The target was a four-helix bundle protein from Bacteroidales, or possibly one domain of it. The site lay along its helices, on a surface where nonpolar side chains sit among polar and acidic ones, and the binder was a nanobody.

Target sequence: MASRRLLKKSIKNISSELFNDCVLLHCTHPEKTSRSEELMQEILLLNVEYVKRINHTGKGSERQFYRKLRKEFVEKAIALSKTISEA

Starting nanobody: EVQLVESGGGLVQPGGSLTLSCAASGFTFSDNVMAWYRQAPGKKRELVAGIFVDGRTFYMDSVKGRFTISRDNAKNSVYLQMNSLRAEDTAVYYCARVYVDIETLTVKIHWGQGTLVTVSS

Predicted complex (target, then binder):
Amino acid sequence: MASRRLLKKSIKNISSELFNDCVLLHCTHPEKTSRSEELMQEILLLNVEYVKRINHTGKGSERQFYRKLRKEFVEKAIALSKTISEA
Amino acid sequence: EVQLVESGGGLVQPGGSLTLSCAASGFTFSDNVMAWYRQAPGKKRELVAGIFVDGRTFYMDSVKGRFTISRDNAKNSVYLQMNSLRAEDTAVYYCARVYVDIETLTVKIHWGQGTLVTVSS
Repeated sequence: MASRRLLKKSIKNISSELFNDCVLLHCTHPEKTSRSEELMQEILLLNVEYVKRINHTGKGSERQFYRKLRKEFVEKAIALSKTISEA
Repeated sequence: EVQLVESGGGLVQPGGSLTLSCAASGFTFSDNVMAWYRQAPGKKRELVAGIFVDGRTFYMDSVKGRFTISRDNAKNSVYLQMNSLRAEDTAVYYCARVYVDIETLTVKIHWGQGTLVTVSS
């Protein structure tokens, strides 16, 4: 489905930006490498969780379901971005 | 197979300028964060500047305002424009590919061979 593909692409792009923030943390503050690696693990787990939920979508209110998933993912991504910036 | 070849180093007077270049091969250049590091004699290798895939840049405080990193994805090249050079900028400068290894969740760096910059009267 086009909306499923677009949602997965958005998740991939947002996750890539979060990984970039972790790269920045590592490069500018090498003493925080353990924290950067911990945050990268959180990004990966978030990505895997939402891709899994997209793949298990049943019939019915798919558009409303994807809209809800997108909102939830974006909210969690924003929170994680803030955590990385304050690390 | 990854190769990063730096050029443009040399001897320059304080206050002078140099442009370093790095030609990259063996990976998809446009998908990678690129950076410049430097190592002065007796010191640890340190970050100078980096540039993300989307063109966003970052600099260490000691070079901010004097150095500019840029990239040309069509030429698989990254550049460091160095202005207002000081004696403390004397170092071997290394081009670097910086990426996340998804299997280990660690930041990995591929290094070039380095180009010497000497700032001296």

Nothing here was measured at the bench: the structures were computed, and each change in binding was a model's prediction. Residues are numbered sequentially along each chain, not by an antibody scheme.

At the start, the nanobody's CDR3 lay against the target's His26, Glu37, Met40, Gln41 and Leu44. CDR2 met target Asn20, Leu24 and Cys27, while Leu47 of the nanobody's framework touched target Cys27 and Thr28. Each step made one swap in the best design so far, and only improvements were carried forward.

The first step, F58R in CDR2, was predicted to be deleterious. Phe58 had rested on the target's Leu24 and Cys27, and with arginine the model could not place the nanobody confidently. A flexible, charged side chain was probably a poor substitute for a flat ring on this nonpolar patch, and Phe58 stayed.

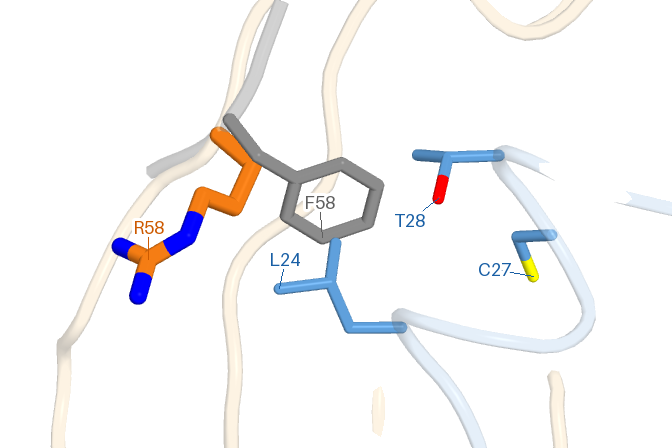
F58R, with the old side chain in gray, the new one in orange and target Leu24, Cys27 and Thr28 in blue. Here and below, any dashes link polar atoms that lie close in one sampled model; the text counts only contacts that most of the models share.

V107L in CDR3 lowered the predicted affinity and was dropped. Val107 had touched target His26 and Met40, whereas the leucine variant had no reliable docking. Leucine is also nonpolar, but it branches one carbon farther from the backbone, so shape may have been the difficulty.

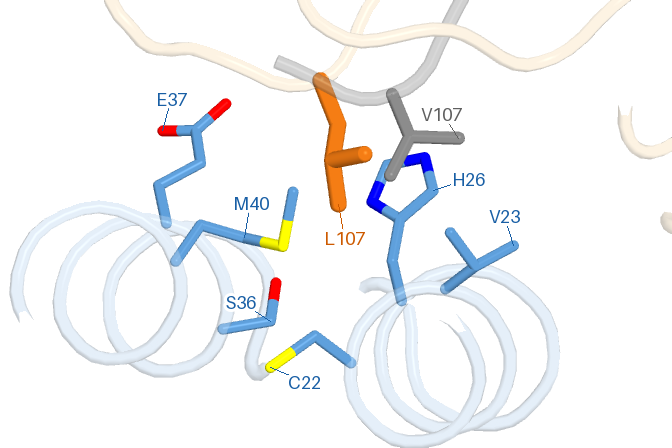
V107L among target Cys22, Val23, His26, Ser36, Glu37 and Met40.

With D54Y in CDR2, the nanobody was less likely to bind, by the model. Asp54 sat near the target's Glu17, and removing one of two neighboring negative charges would ordinarily seem attractive. Yet the tyrosine variant gave no trustworthy complex, leaving no contacts to explain the loss. Asp54 remained.

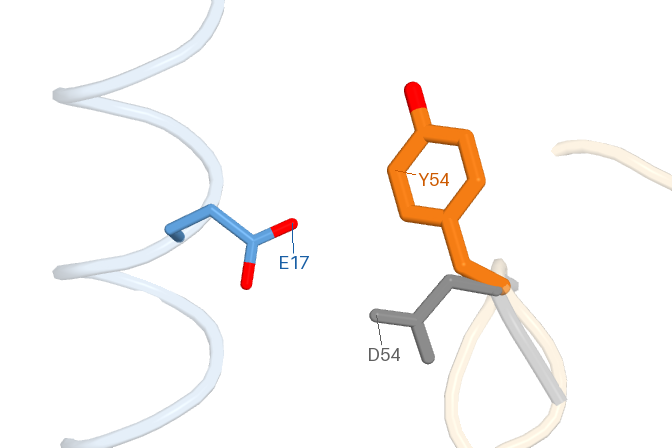
D54Y near target Glu17, with the variant laid onto the earlier design's pose.

T106G in CDR3 was expected to hurt and was set aside. Thr106 had leaned on target Glu37, and with glycine the binding position became uncertain. Glycine removes the side chain and frees the backbone, either of which could have unsettled this part of the loop.

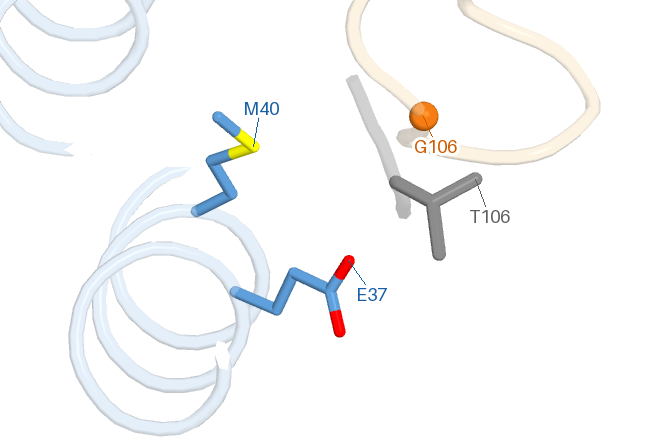
T106G beside target Glu37 and Met40.

At the same position, T106Q was predicted to be deleterious. Glutamine can donate hydrogen bonds to a carboxylate, but no dependable arrangement replaced threonine's contact with target Glu37. A compact side chain may have fitted better than a long, mobile one. The starting nanobody was still the best design so far.

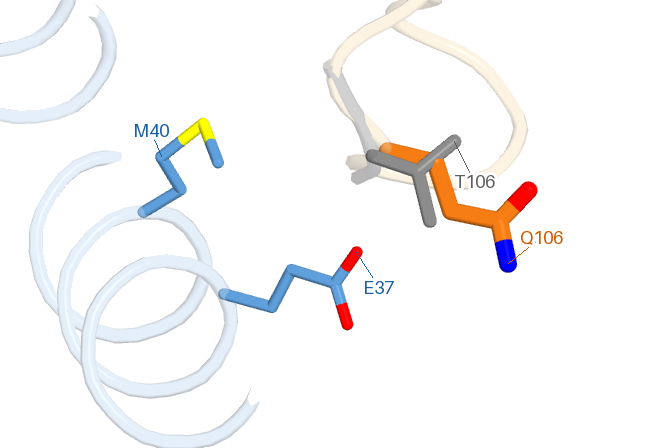
T106Q with target Glu37 and Met40.

F52L in CDR2 raised the predicted affinity. Phe52 had lain against target Asn20, whereas Leu52 met target Leu24, a more natural partner for a hydrocarbon side chain. Elsewhere, the nanobody's Val33 and Val98 gained contact with target Val23, and its Phe58 reached target Thr28. The smaller residue may have let the whole face settle more closely, and this became the best design so far.

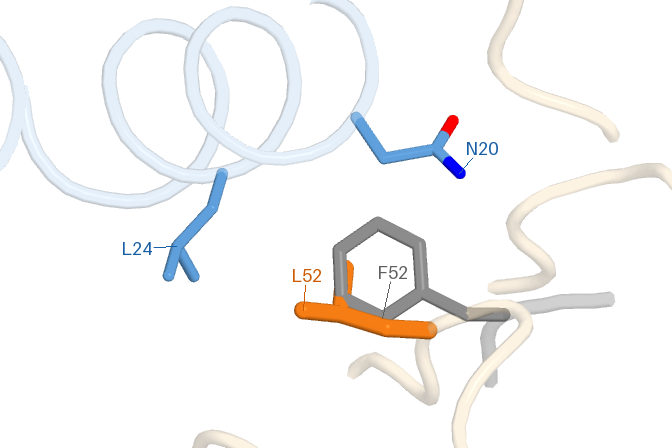
F52L with target Asn20 and Leu24.

On that background, F58V was expected to hurt badly. The Phe58 ring now spanned target Leu24, Cys27 and Thr28, and with valine the model found no convincing placement for the nanobody. Being nonpolar was apparently not enough, as valine is probably too short to cover the same surface. The swap was discarded.

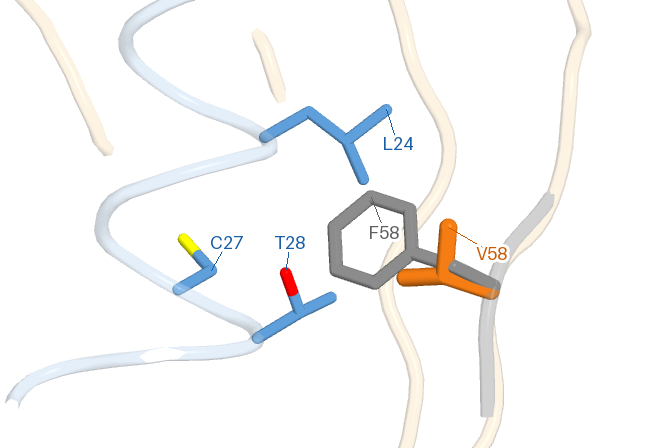
F58V laid onto the earlier design's pose, beside target Leu24, Cys27 and Thr28.

The next swap, V107I, was predicted to be beneficial. In the Leu52 design, Val107 touched target Val23 and His26. Ile107 lay against His26 and Met40 and made a backbone hydrogen bond to target Glu37, while the nanobody's Leu105 also picked up Met40. Unlike leucine, isoleucine adds a carbon while keeping valine's branch at the beta carbon, which may have extended its reach without upsetting the loop. It was carried forward with F52L.

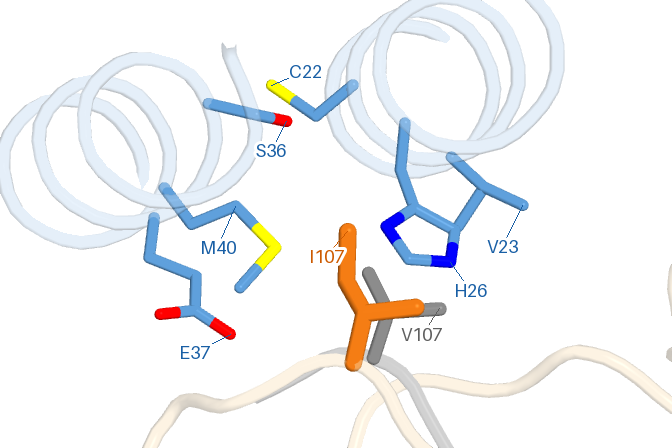
V107I among target residues including Val23, His26, Glu37 and Met40.

Predicted affinity was far lower with F58W, which was not kept. Where phenylalanine had covered target Leu24, Cys27 and Thr28, tryptophan retained only Thr28. The larger ring system presumably could not sit in the same place. Together with arginine and valine, this suggested a patch closely matched to a phenyl ring.

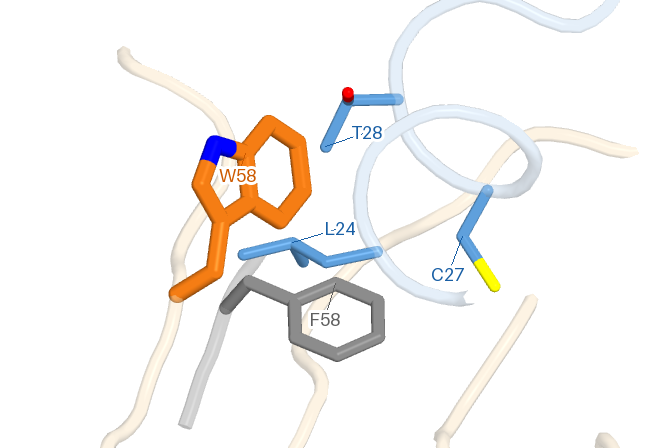
F58W with target Leu24, Cys27 and Thr28.

T106V made binding less likely, by the model. Valine only grazed target Glu37, against which threonine had rested, and the neighboring Leu105 of the nanobody lost target Met40. Since valine is nearly threonine's shape, with a methyl in place of the hydroxyl, polarity probably mattered beside the acidic residue. Thr106 stayed, offering a combination of compactness and polarity that glycine, glutamine and valine lacked.

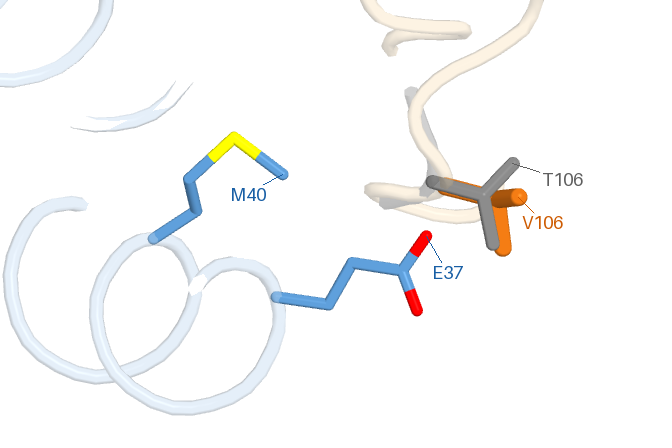
T106V next to target Glu37 and Met40.

In CDR1, V33L was predicted to be deleterious. Both side chains touched target Val23, and the nanobody's Leu105 even gained a contact with target Phe19, so the contacts did not account for the result. An added contact need not mean a better design, and Val33 was retained.

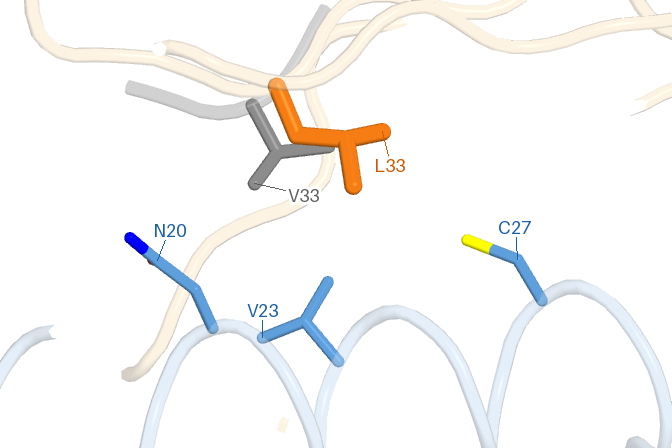
V33L with target Asn20, Val23 and Cys27.

L105V in CDR3 was predicted to be neutral. Valine met target Met40 and Gln41 just as leucine had, suggesting that either aliphatic side chain could do the job. With no clear gain, the best design so far kept Leu105.

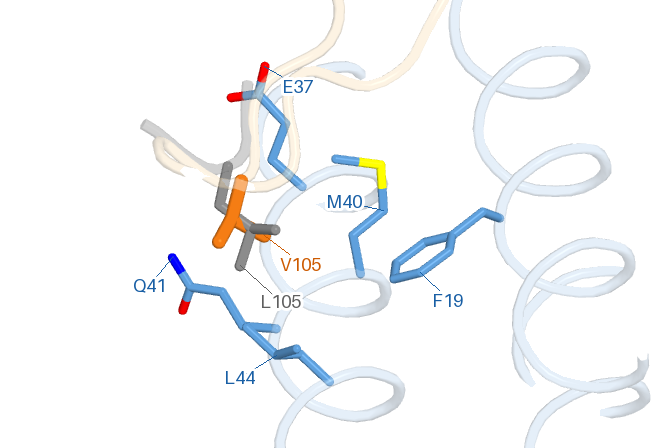
L105V with target Phe19, Glu37, Met40, Gln41 and Leu44.

V100P, also in CDR3, was expected to help. Val100 had touched only Met40 on the target, while Pro100 kept that contact and added Phe19 and Val23. The compact ring seemed to suit this hydrophobic cluster, and its restricted backbone may have steadied the loop as well. The swap joined F52L/V107I in the best design so far.

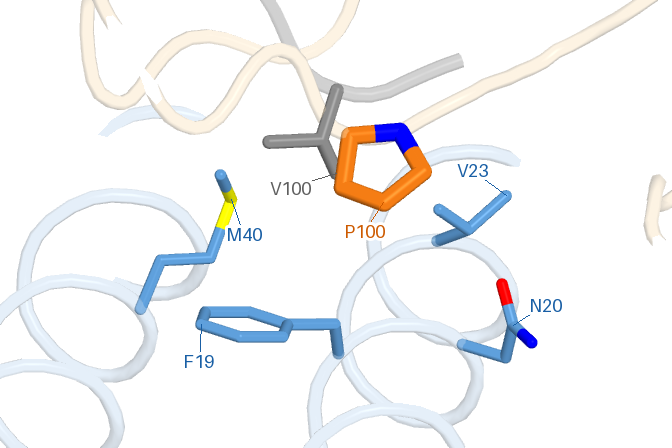
V100P with target Phe19, Asn20, Val23 and Met40.

I107T sharply lowered the predicted affinity and was rejected. Isoleucine had supplied contacts with target His26 and Met40 and the backbone hydrogen bond to Glu37, but the threonine variant could not be docked with confidence. Threonine is also beta-branched, though shorter and polar, so the position appeared to need nonpolar bulk as well as branching.

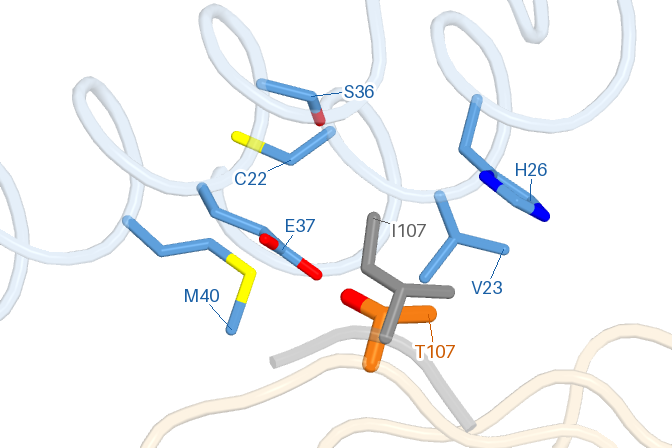
I107T laid onto the earlier design's pose, among target residues including His26, Glu37 and Met40.

With P100I, the model made the nanobody far less likely to bind. Isoleucine reached the same target residues as proline, Phe19, Val23 and Met40, but the nanobody's Ile102 lost its contact with Phe19. Proline's advantage over both valine and isoleucine may therefore have come from how it shaped the loop and positioned its neighbors. Pro100 stayed.

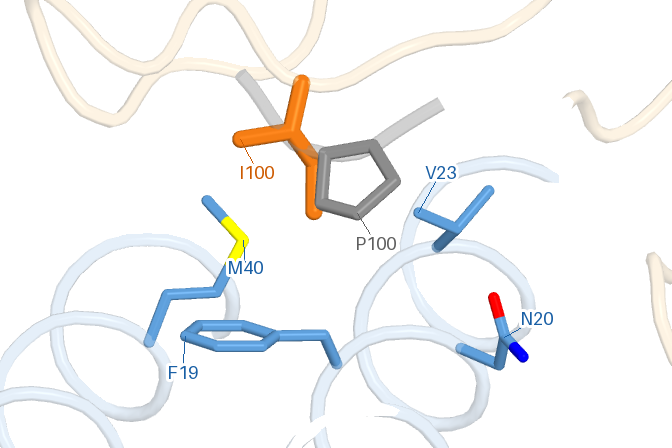
P100I beside target Phe19, Asn20, Val23 and Met40.

D31S in CDR1 left the predicted affinity about unchanged. Asp31 had only brushed target Asn20, and serine made no consistent contact with the target. The nanobody's Ile107 gained a contact with target Val23, without evident benefit, and the swap was not carried forward.

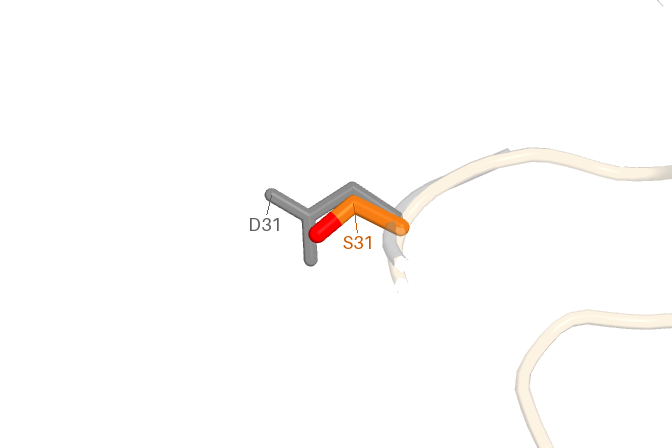
D31S, with no target residue close enough to be drawn.

V98I in CDR3 was predicted to be strongly deleterious. Valine and isoleucine both sat against target Val23 and Cys27, so the contacts alone gave no explanation. One possibility is that valine already filled the available space and the extra carbon crowded the interface. Val98 was kept.

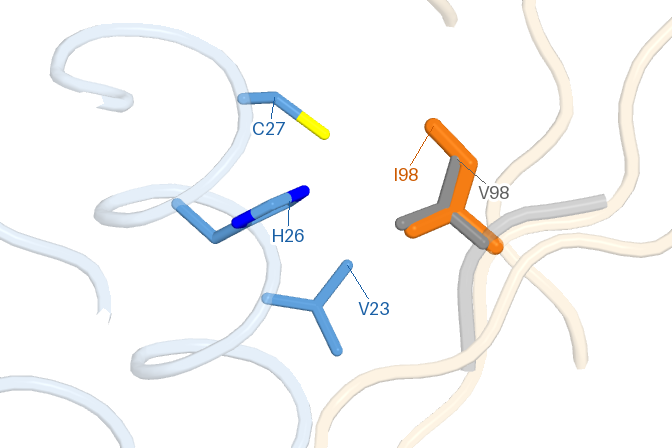
V98I with target Val23, His26 and Cys27.

Back in CDR1, D31N was expected neither to help nor to hurt. Asparagine kept roughly aspartate's shape without its charge, and the glancing contact with target Asn20 gave way to no persistent contact at all. The negative charge seemed to matter little, and the best design so far was unchanged.

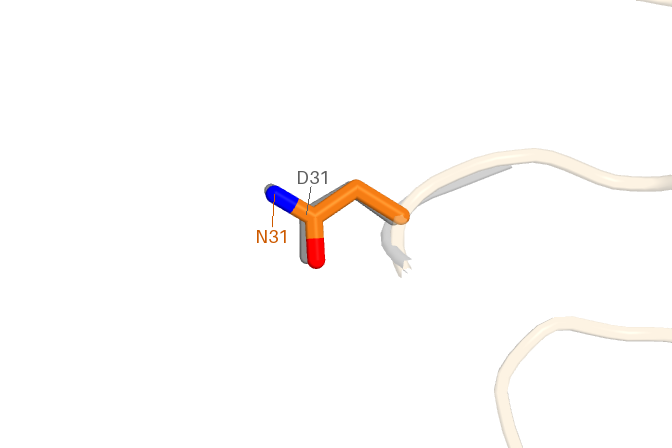
D31N, shown without target residues because none lies close enough.

D31R was predicted to be neutral as well and was not adopted. In place of aspartate's faint touch on target Asn20, arginine brought a positive charge near target Lys12, with no apparent penalty. This position probably lay at the rim of the interface, where water can screen charges and a long side chain can move aside.

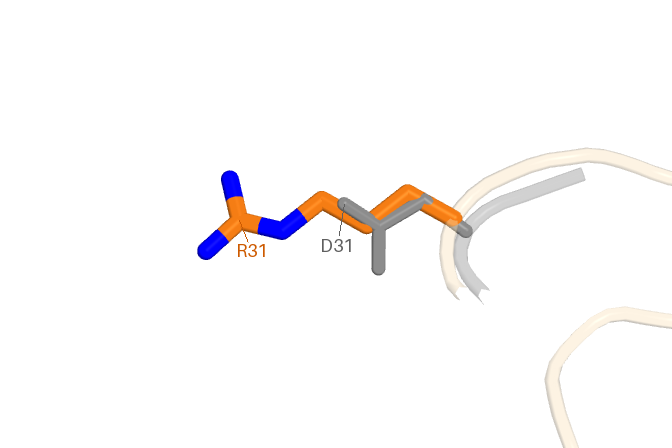
D31R, with no target residue near enough to appear.

The best design overall carried F52L/V100P/V107I. Its predicted affinity was far higher than that of the starting nanobody, and its interface was modelled with confidence.

Final nanobody: EVQLVESGGGLVQPGGSLTLSCAASGFTFSDNVMAWYRQAPGKKRELVAGILVDGRTFYMDSVKGRFTISRDNAKNSVYLQMNSLRAEDTAVYYCARVYPDIETLTIKIHWGQGTLVTVSS

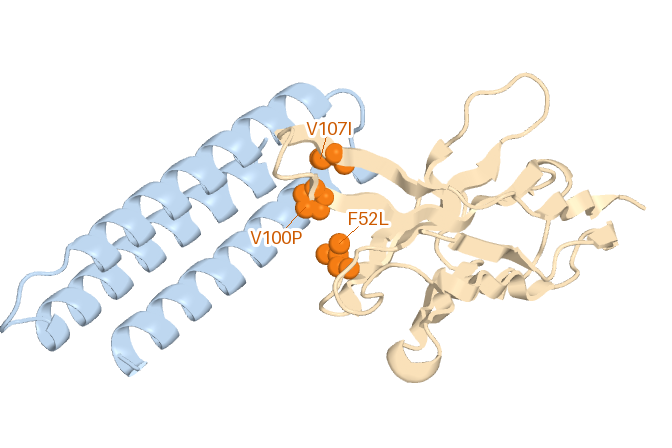
The whole final complex, with the target in pale blue, the nanobody in pale orange and the side chains changed by F52L/V100P/V107I as orange spheres.

For this target, the predictions favored closely fitted nonpolar side chains over the helical surface formed by its Phe19, Val23, Leu24, Cys27 and Met40. In CDR2, that meant leucine at 52 against target Leu24, and phenylalanine at 58 across Leu24, Cys27 and Thr28. In CDR3, it meant proline at 100 against target Phe19, Val23 and Met40, and a nonpolar, beta-branched residue at 107, preferably isoleucine, against His26 and Met40. Valine was preferred at nanobody positions 33 and 98, both on target Val23, and the small, polar threonine at 106, beside target Glu37.

The final model also placed the nanobody's Leu47 on target Cys27, its Ile102 on target Phe19 and its Arg56 in a salt bridge with target Asp21, though no swap tested those positions. There was some freedom at nanobody position 105, where valine did about as well as leucine, and more at 31, which accepted serine, asparagine and arginine.

The predictions argued against enlarging the nanobody's valines at 33 and 98, replacing Phe58 with a smaller, larger or charged residue, or giving up Pro100 or Thr106. They also disfavored leucine or threonine at 107 and tyrosine at 54. Adding hydrophobic bulk was no general recipe: the same valine-to-isoleucine swap was expected to help at 107 and to hurt badly at 98, so size and branching had to suit each position.